Nanobody design against an archaeal DUF5615 protein

The target is a DUF5615 domain-containing protein from Archaea.

Target sequence: MEERFLLDENVPVSIIEFLRRKGFQARRVTEAAGRGVSNGHVVDLAARSGEVILTLDSDFLIPRFNQTTKVIVVDVHPRTPPVVTQLLERYLEDCLSLLKTTKVVRVTKTGPILAENQ

Starting nanobody, numbered sequentially along the chain: QVQLVESGGGSVQAGGSLRLSCAASGSGSRMDPVGWYRQAPGKQRELVAAITRSGVSLYADFVKGRFTISRDNAKNTVYLQMNSLKPEDTAVYYCKAIITSLINGEDTGIYWGQGTQVTVSS

Co-folded model of the target and the binder:
Amino acid sequence: MEERFLLDENVPVSIIEFLRRKGFQARRVTEAAGRGVSNGHVVDLAARSGEVILTLDSDFLIPRFNQTTKVIVVDVHPRTPPVVTQLLERYLEDCLSLLKTTKVVRVTKTGPILAENQ
Amino acid sequence: QVQLVESGGGSVQAGGSLRLSCAASGSGSRMDPVGWYRQAPGKQRELVAAITRSGVSLYADFVKGRFTISRDNAKNTVYLQMNSLKPEDTAVYYCKAIITSLINGEDTGIYWGQGTQVTVSS
Repeated sequence: MEERFLLDENVPVSIIEFLRRKGFQARRVTEAAGRGVSNGHVVDLAARSGEVILTLDSDFLIPRFNQTTKVIVVDVHPRTPPVVTQLLERYLEDCLSLLKTTKVVRVTKTGPILAENQ
Repeated sequence: QVQLVESGGGSVQAGGSLRLSCAASGSGSRMDPVGWYRQAPGKQRELVAAITRSGVSLYADFVKGRFTISRDNAKNTVYLQMNSLKPEDTAVYYCKAIITSLINGEDTGIYWGQGTQVTVSS
């Protein structure tokens, strides 16, 4: 697996561990730039590094935050680590495949959808 | 040499249906993902639908349930069933596939079809 992930501040640590167990490189924004980094700075960091942003923050669905980098938004309730991990266990590989065709994939309880399918 | 062969385009009246096909020529390869894109005159090429090898699909918002993407892995073919066609669906439709050799799964390439015209008259 060649993909590298940048996780924003609010993503639980267990998601980093999950990604690493699957053989991916992953880091948090706090490791790269410290705390309180804006969504725009997260995008800039990921774009410069070629990382995929993995986030629970649906603000990344707003077009200005997904023009220059690839984003996976996990859009689920409850947003607890077990629920998020279960979704990623089921769908992460399909999300990575679909990111070869689009910049943003939104993961719901029923699977990946295009960001603009609201 | 792998080529994507598109078929099924043509002219139809509004409300009609067309079924596009995209087949990889050449054996020993797998497509994952496959996407259908369209480009109308004066517009940028845009994603219509995509499907993964496992059958997970996604659609652009403008599809609104009118199109269905599907695949037959045994035939190395992906289909786009287009129903309830509107004049604004008029465009050249392209399939794009990421194709991996079954002999070497790390040897991948990006392939585009040459395009097929879809014309929807009012």

All structures and outcomes described here are computed predictions, not measurements, and real binding may differ.

1. The first variant is G28F+S57A. In the nanobody, Gly28 of CDR1 has no lasting contact with the target, and Ser57 of CDR2 only grazes target Pro112. The pair is predicted to strengthen binding, and this variant becomes the parent sequence. Neither new residue adds a contact, while binder Tyr37, Leu47 and Lys96 lose interactions around target Lys100 and Thr101, so the contacts do not explain the gain.

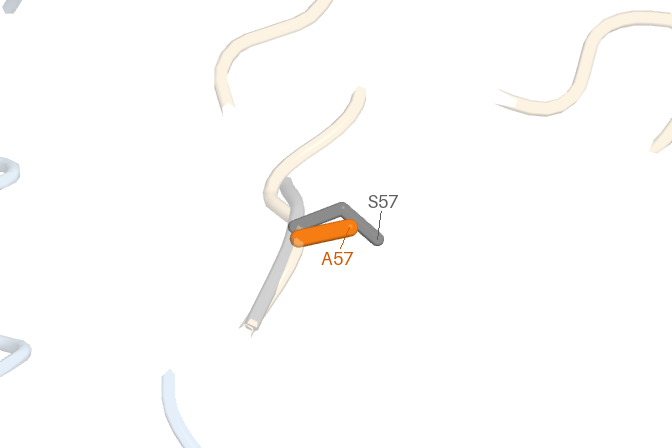
S57A, with no target residue near enough to draw; close-ups show old side chains in gray, new ones in orange and target residues in blue. In every panel, a dashed line is a polar contact in that particular model; the description keeps to bonds found in a majority of the models.

2. R53H+S54A+L58F alters CDR2. Arg53 has no regular partner, Ser54 hydrogen-bonds to target Asp94, and Leu58 rests against target Leu98, Ile113 and Leu114. The result is a large predicted loss, with no reliable placement of the nanobody. Alanine lacks the hydroxyl that bonds to the aspartate, and phenylalanine may fit the hydrophobic patch poorly.

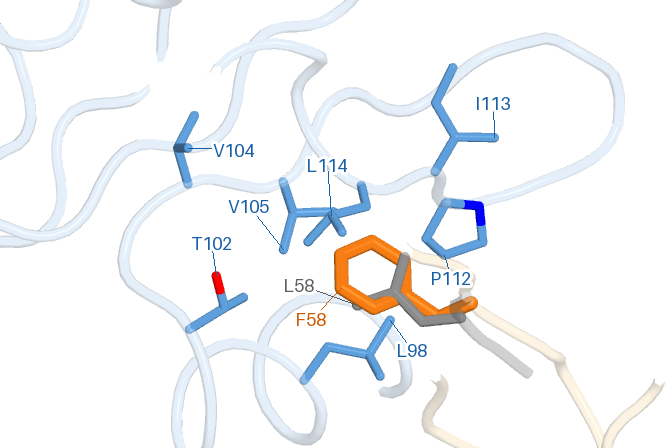
L58F among target residues including Leu98, Pro112, Ile113 and Leu114.

3. P33W+V56R+L58V replaces three nonpolar binder residues. Pro33 sits against Ser97, Lys100 and Thr101 on a target helix, Val56 meets target Asp94 and Pro112, and Leu58 covers the hydrophobic patch. Predicted affinity is far lower, and no convincing complex forms. Tryptophan and arginine may be too large for their sites, while valine at 58 may fall short of the patch.

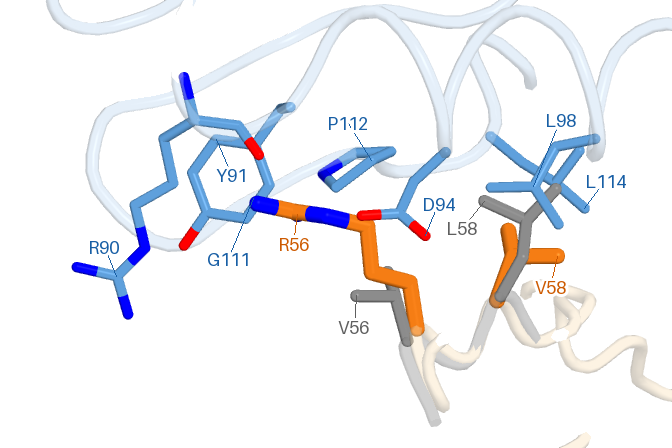
L58V and V56R, overlaid on the parent's pose, near target Asp94, Leu98, Pro112 and Leu114.

4. In D32Y+A57V+Y59S, the outgoing Asp32 hydrogen-bonds to target Ser97, while Ala57 and Tyr59 lightly brush target Pro112 and Leu114, respectively. The modelled interface deteriorates sharply, leaving the nanobody's position uncertain. A ring at 32 may crowd the helix, or removing the ring at 59 may deprive CDR2 of support.

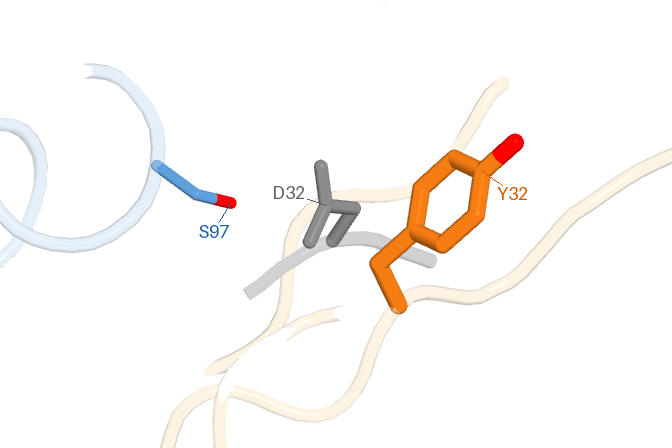
D32Y beside target Ser97.

5. Next comes P33T+Y59F. Binder Pro33 lies against the target helix, and Tyr59 just reaches target Leu114. These changes are predicted to weaken binding greatly, and no dependable pose emerges. Threonine may bring a hydroxyl into a close contact without a partner for it, though losing the tyrosine hydroxyl could also matter.

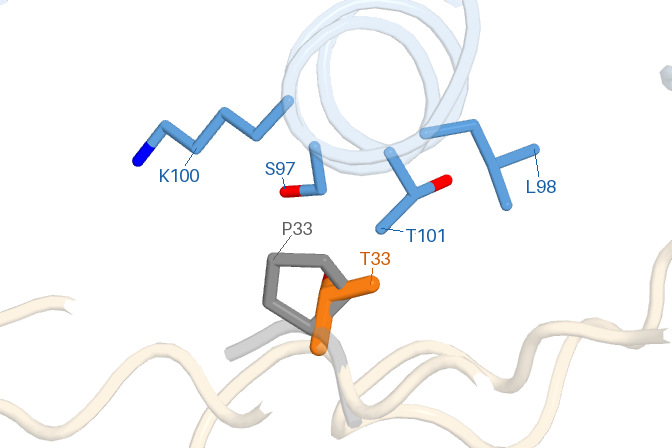
P33T with target Ser97, Leu98, Lys100 and Thr101.

6. P33V+L58I+G105L changes binder Pro33 on the helix, Leu58 on the hydrophobic patch, and Gly105, a CDR3 residue without a stable contact. The modelled interface improves, making this the parent sequence. Val33 adds target Leu98 to proline's contacts, and Ile58 adds target Pro112 to leucine's. Binder Tyr37 and Lys96 regain hydrogen bonds to the backbone of target Thr101 and Lys100, respectively, although Asp32 loses its bond to target Ser97. The two beta-branched side chains may seat the nanobody more snugly, but no single change can be credited.

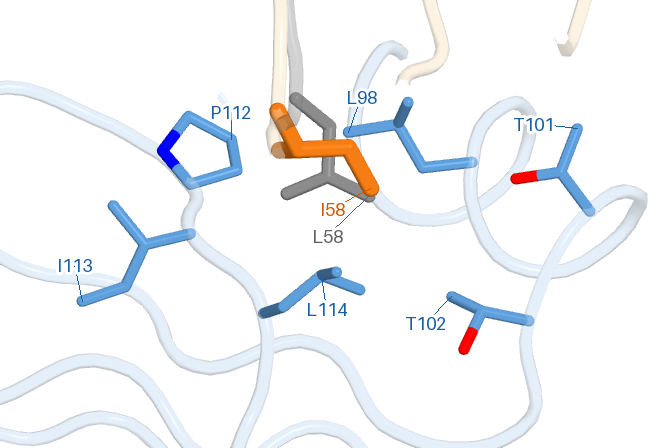
L58I with target residues including Leu98, Pro112, Ile113 and Leu114.

7. V33M+Y59F replaces Val33, which touches target Ser97, Leu98, Lys100 and Thr101, and Tyr59, which skims target Leu114 and Asn117. A steep predicted loss follows, without a trustworthy complex. Methionine may be too long to fit against the helix. However, Y59F also appears in variant 5, so it could contribute to both losses.

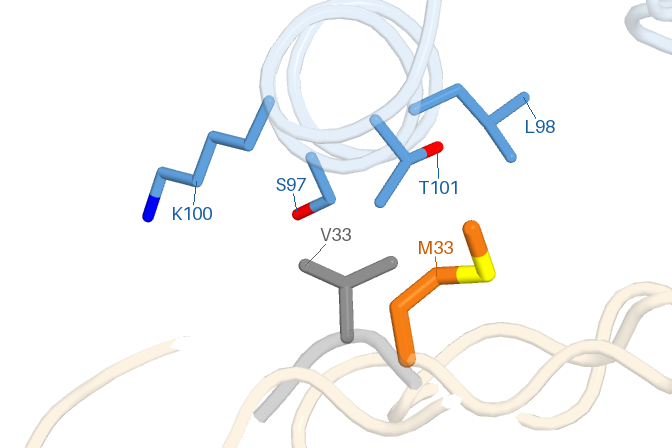
V33M beside target Ser97, Leu98, Lys100 and Thr101.

8. A50I+S54D acts on Ala50, which lies against target Thr101, and Ser54, a hydrogen-bond partner of target Asp94. Predicted affinity is much lower, and the nanobody finds no clear position. Isoleucine probably overfills a space suited to a methyl group, and the new aspartate would face another negative charge.

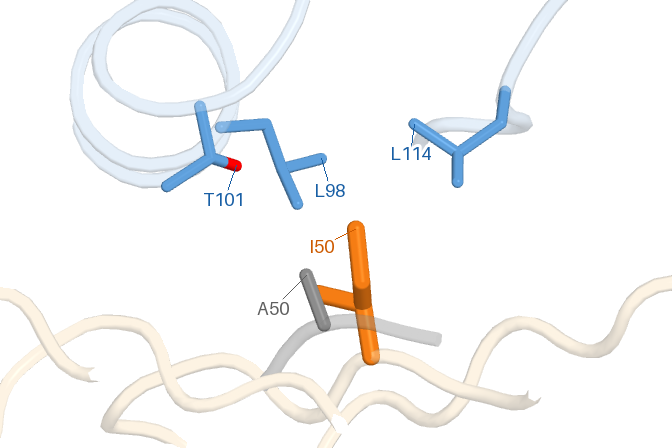
A50I near target Leu98, Thr101 and Leu114.

9. V33N+G35Q+K96Y changes binder residues along the helix. Val33 presses against it, Gly35 grazes target Thr101, and Lys96 bonds to the backbone of target Lys100. The variant is predicted to weaken binding severely and has no reliable pose. Polar amides at 33 and 35 may be hard to bury, and tyrosine is unlikely to reproduce the bond made by lysine's flexible tip.

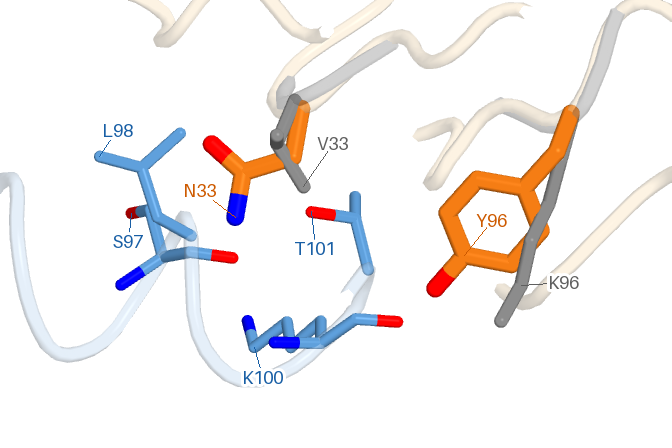
V33N and K96Y, overlaid on the parent's pose, with target Ser97, Leu98, Lys100 and Thr101.

10. S29I+S101P+I110T involves binder Ser29 in CDR1 and binder Ser101 and Ile110 in CDR3, none of which consistently touches the target. Predicted affinity is higher, and the variant becomes the parent sequence. The new residues form no lasting contacts either, so any explanation is indirect. Proline restricts the backbone and might steady CDR3, but its effect is not isolated.

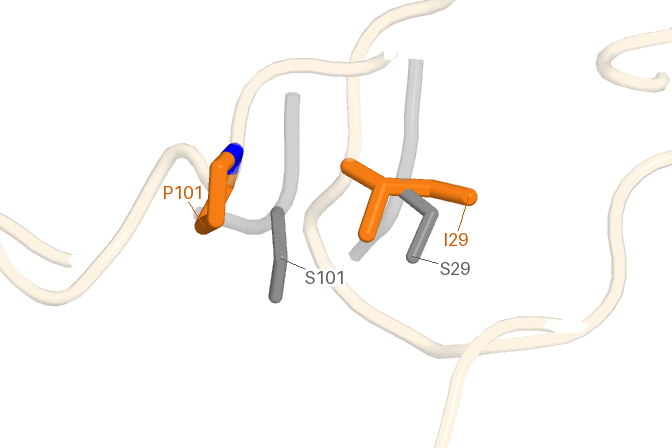
S29I and S101P, with no target residue close enough to show.

11. I58M+I103L replaces Ile58, which contacts target Leu98, Pro112, Ile113 and Leu114, and binder Ile103, which has no regular partner. The outcome is a predicted loss. Met58 keeps those contacts and reaches target Val105, and binder Leu47 gains target Thr101 and Thr102. However, binder Tyr59 and Asp61 lose their hydrogen bonds to target Asn117, and Asp61 also leaves target Glu116. The longer side chain may gain local packing at the expense of this polar edge.

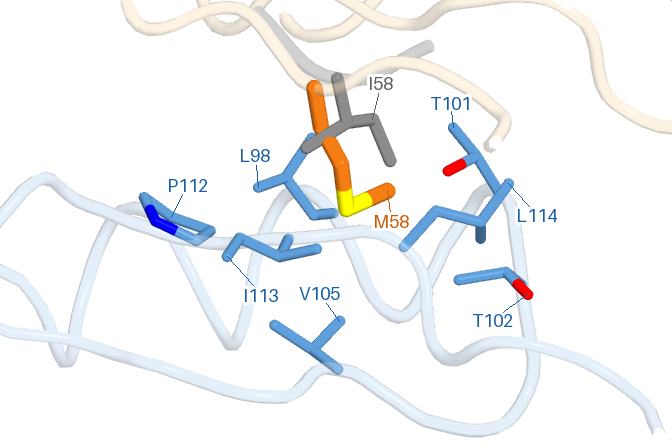
I58M among target residues including Leu98, Val105, Pro112 and Leu114.

12. In V33Y+T52D+I98V, the outgoing Val33 touches the helix, Thr52 hydrogen-bonds to target Asp94 and contacts target Leu98, and binder Ile98 leans on target Lys100. The modelled interface deteriorates, and the nanobody docks differently. Tyr33 now meets target Leu98 and Pro112, Asp52 bonds to the backbone of target Leu114 and Ala115, and Val98 touches target Tyr91, Thr110 and Gly111. Repulsion from target Asp94 and extra bulk at 33 plausibly disfavor the original arrangement.

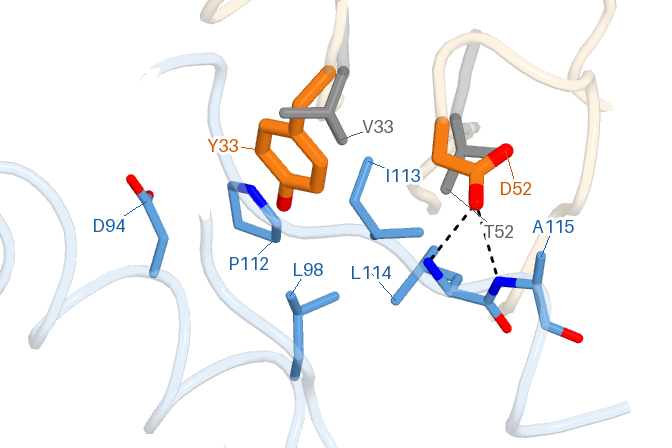
V33Y and T52D, with the parent overlaid on the variant's pose, near target Asp94, Leu98, Pro112, Leu114 and Ala115.

13. A57T+I58M+I103V changes Ala57 at the fringe of target Pro112, Ile58 on the hydrophobic patch, and binder Ile103 outside the interface. Predicted affinity is lower. Met58 gives up target Pro112, and although binder Leu47 gains target Thr101, the contacts with target Glu116 and Asn117 disappear again. Since variant 11 shares both I58M and the loss of that edge, methionine is the likely cause.

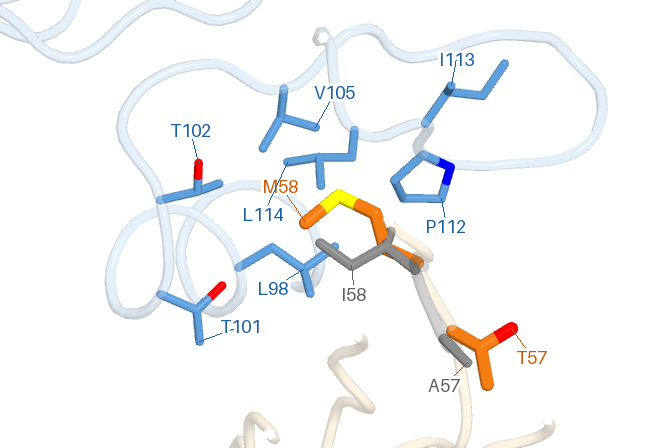
I58M and A57T near target Leu98, Pro112, Ile113 and Leu114.

14. A50V+V56A+A57I redistributes bulk in CDR2, where Ala50 meets target Thr101, Val56 covers target Asp94 and Pro112, and Ala57 brushes that proline. The predicted loss is large, and no credible complex results. As in variant 8, a bigger residue at 50 may push the helix away, while alanine at 56 would offer less packing.

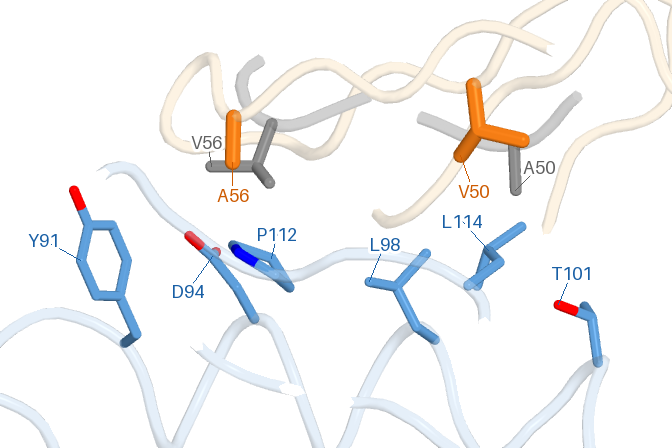
V56A and A50V with target residues including Asp94, Thr101 and Pro112.

15. T52Q+K96Q+I98Y replaces Thr52, bonded to target Asp94, and binder Lys96 and Ile98, which both engage target Lys100. The modelled interface deteriorates badly, with no well-defined pose. Glutamine can donate hydrogen bonds, but its reach differs from that of threonine or lysine, so anchors at both ends of the helical contact may be lost. The tyrosine may also crowd the site.

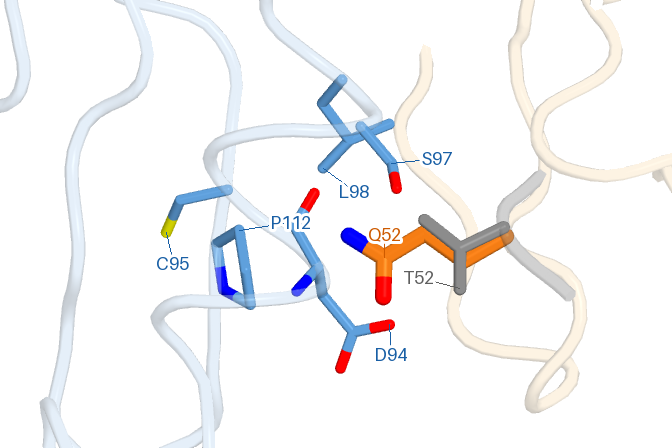
T52Q, overlaid on the parent's pose, near target Asp94, Ser97 and Leu98.

16. V56N+I58F changes Val56, over target Asp94 and Pro112, and Ile58, which spans target Leu98 and the loop from Pro112 to Leu114. The pair is predicted to weaken binding greatly. Asn56 bonds to target Asp94, and Phe58 gains that aspartate but loses target Ile113. The pose shifts: binder Asp32 forms a salt bridge with target Lys100, while Thr52 loses its bond to target Asp94 and Ala50 leaves target Thr101. The rigid ring may displace the nanobody, and the new polar contacts apparently cannot compensate.

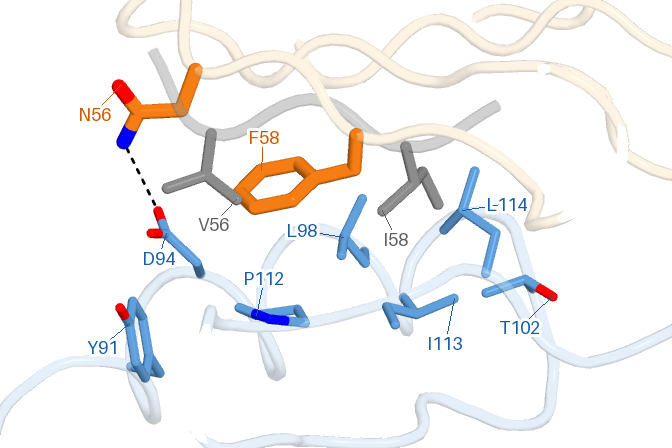
I58F and V56N near target Asp94, Leu98, Pro112 and Leu114.

17. With A50K+S54G, the residues replaced are Ala50, against target Thr101, and Ser54, bonded to target Asp94. Predicted affinity is far lower, and the complex is poorly defined. Lysine probably lacks room at 50, as isoleucine and valine seem to, and glycine has no side chain to bond with the aspartate.

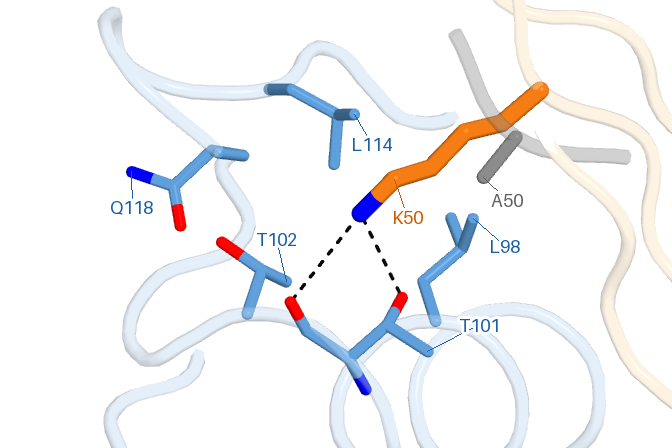
A50K among target residues including Leu98, Thr101 and Leu114.

18. V56K+K96W exchanges Val56, which touches target Asp94 and Pro112, and Lys96, which bonds to the backbone of target Lys100. A heavy predicted loss results, with no dependable placement. Lysine at 56 could in principle pair with the aspartate, but like arginine in variant 3 it may be too long. Tryptophan at 96 could equally be responsible, since it swaps a slender donor for a bulky ring.

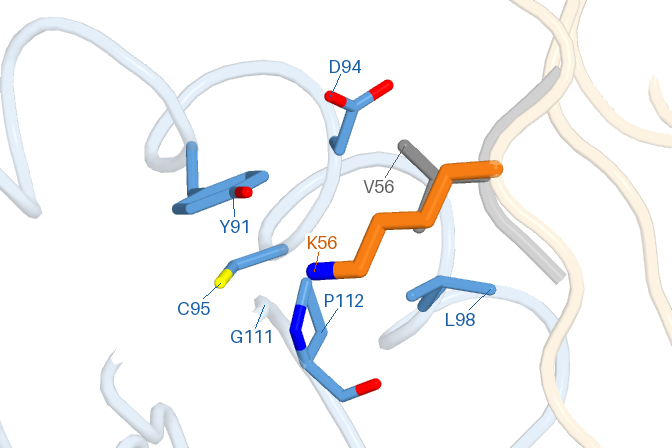
V56K, overlaid on the parent's pose, near target Tyr91, Asp94 and Pro112.

19. V33P+A57S restores two starting residues. Val33 touches target Ser97, Lys100 and Thr101, and Ala57 grazes target Pro112. Predicted affinity is essentially unchanged, and the parent sequence is kept. Pro33 and Ser57 make the same contacts, and binder Asp32 recovers its bond to target Ser97. Unless the two reversions offset each other, this suggests that the gains in variants 1 and 6 owe more to their other changes.

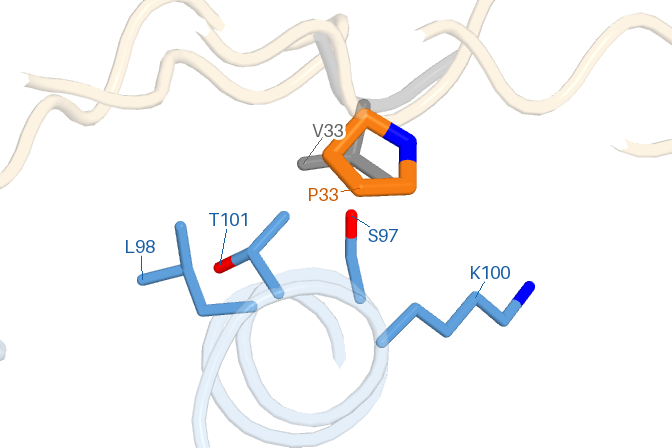
V33P with target Ser97, Leu98, Lys100 and Thr101.

The best design is variant 10, which carries G28F+S29I+P33V+S57A+L58I+S101P+G105L+I110T. Its interface is modelled with confidence, and its predicted gain over the start is large.

Final sequence: QVQLVESGGGSVQAGGSLRLSCAASGSFIRMDVVGWYRQAPGKQRELVAAITRSGVAIYADFVKGRFTISRDNAKNTVYLQMNSLKPEDTAVYYCKAIITPLINLEDTGTYWGQGTQVTVSS

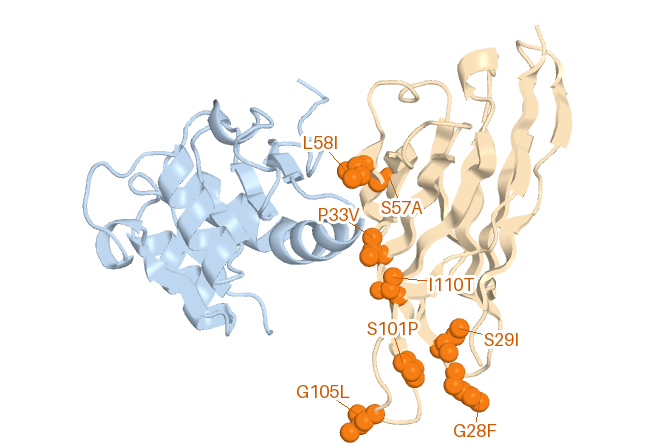
The final complex, with the target in pale blue, the binder in pale orange and side chains that differ from the start as orange spheres.

For this target, the predictions favor compact side chains fitted against the helix from Asp94 to Thr101 and the loop from Pro112 to Asn117. Because changes come in groups, each preference is an inference. CDR2 carries much of the interface: small hydroxyl residues, Thr52 and Ser54, bond to target Asp94, Ala50 leaves room for target Thr101, and the branched aliphatic Val56 and Ile58 cover the patch around target Leu98 and Pro112. Binder position 33 suits a small nonpolar residue, either valine or proline.

Around this center, the predictions favor keeping binder Tyr37 and Lys96 as donors to the helix backbone, binder Ile98 against target Lys100, and Leu47 against target Leu114. Binder Asp61 and the Tyr59 backbone hold target Asn117 at the edge. They disfavor larger residues at binder position 50, bulky or polar ones at 33, acids facing target Asp94, long basic residues at 56, methionine or phenylalanine at 58, and replacement of Tyr59 or Lys96. CDR1 and CDR3 positions outside the interface can yield predicted gains, whereas new contacts that displace existing hydrogen bonds can accompany predicted losses.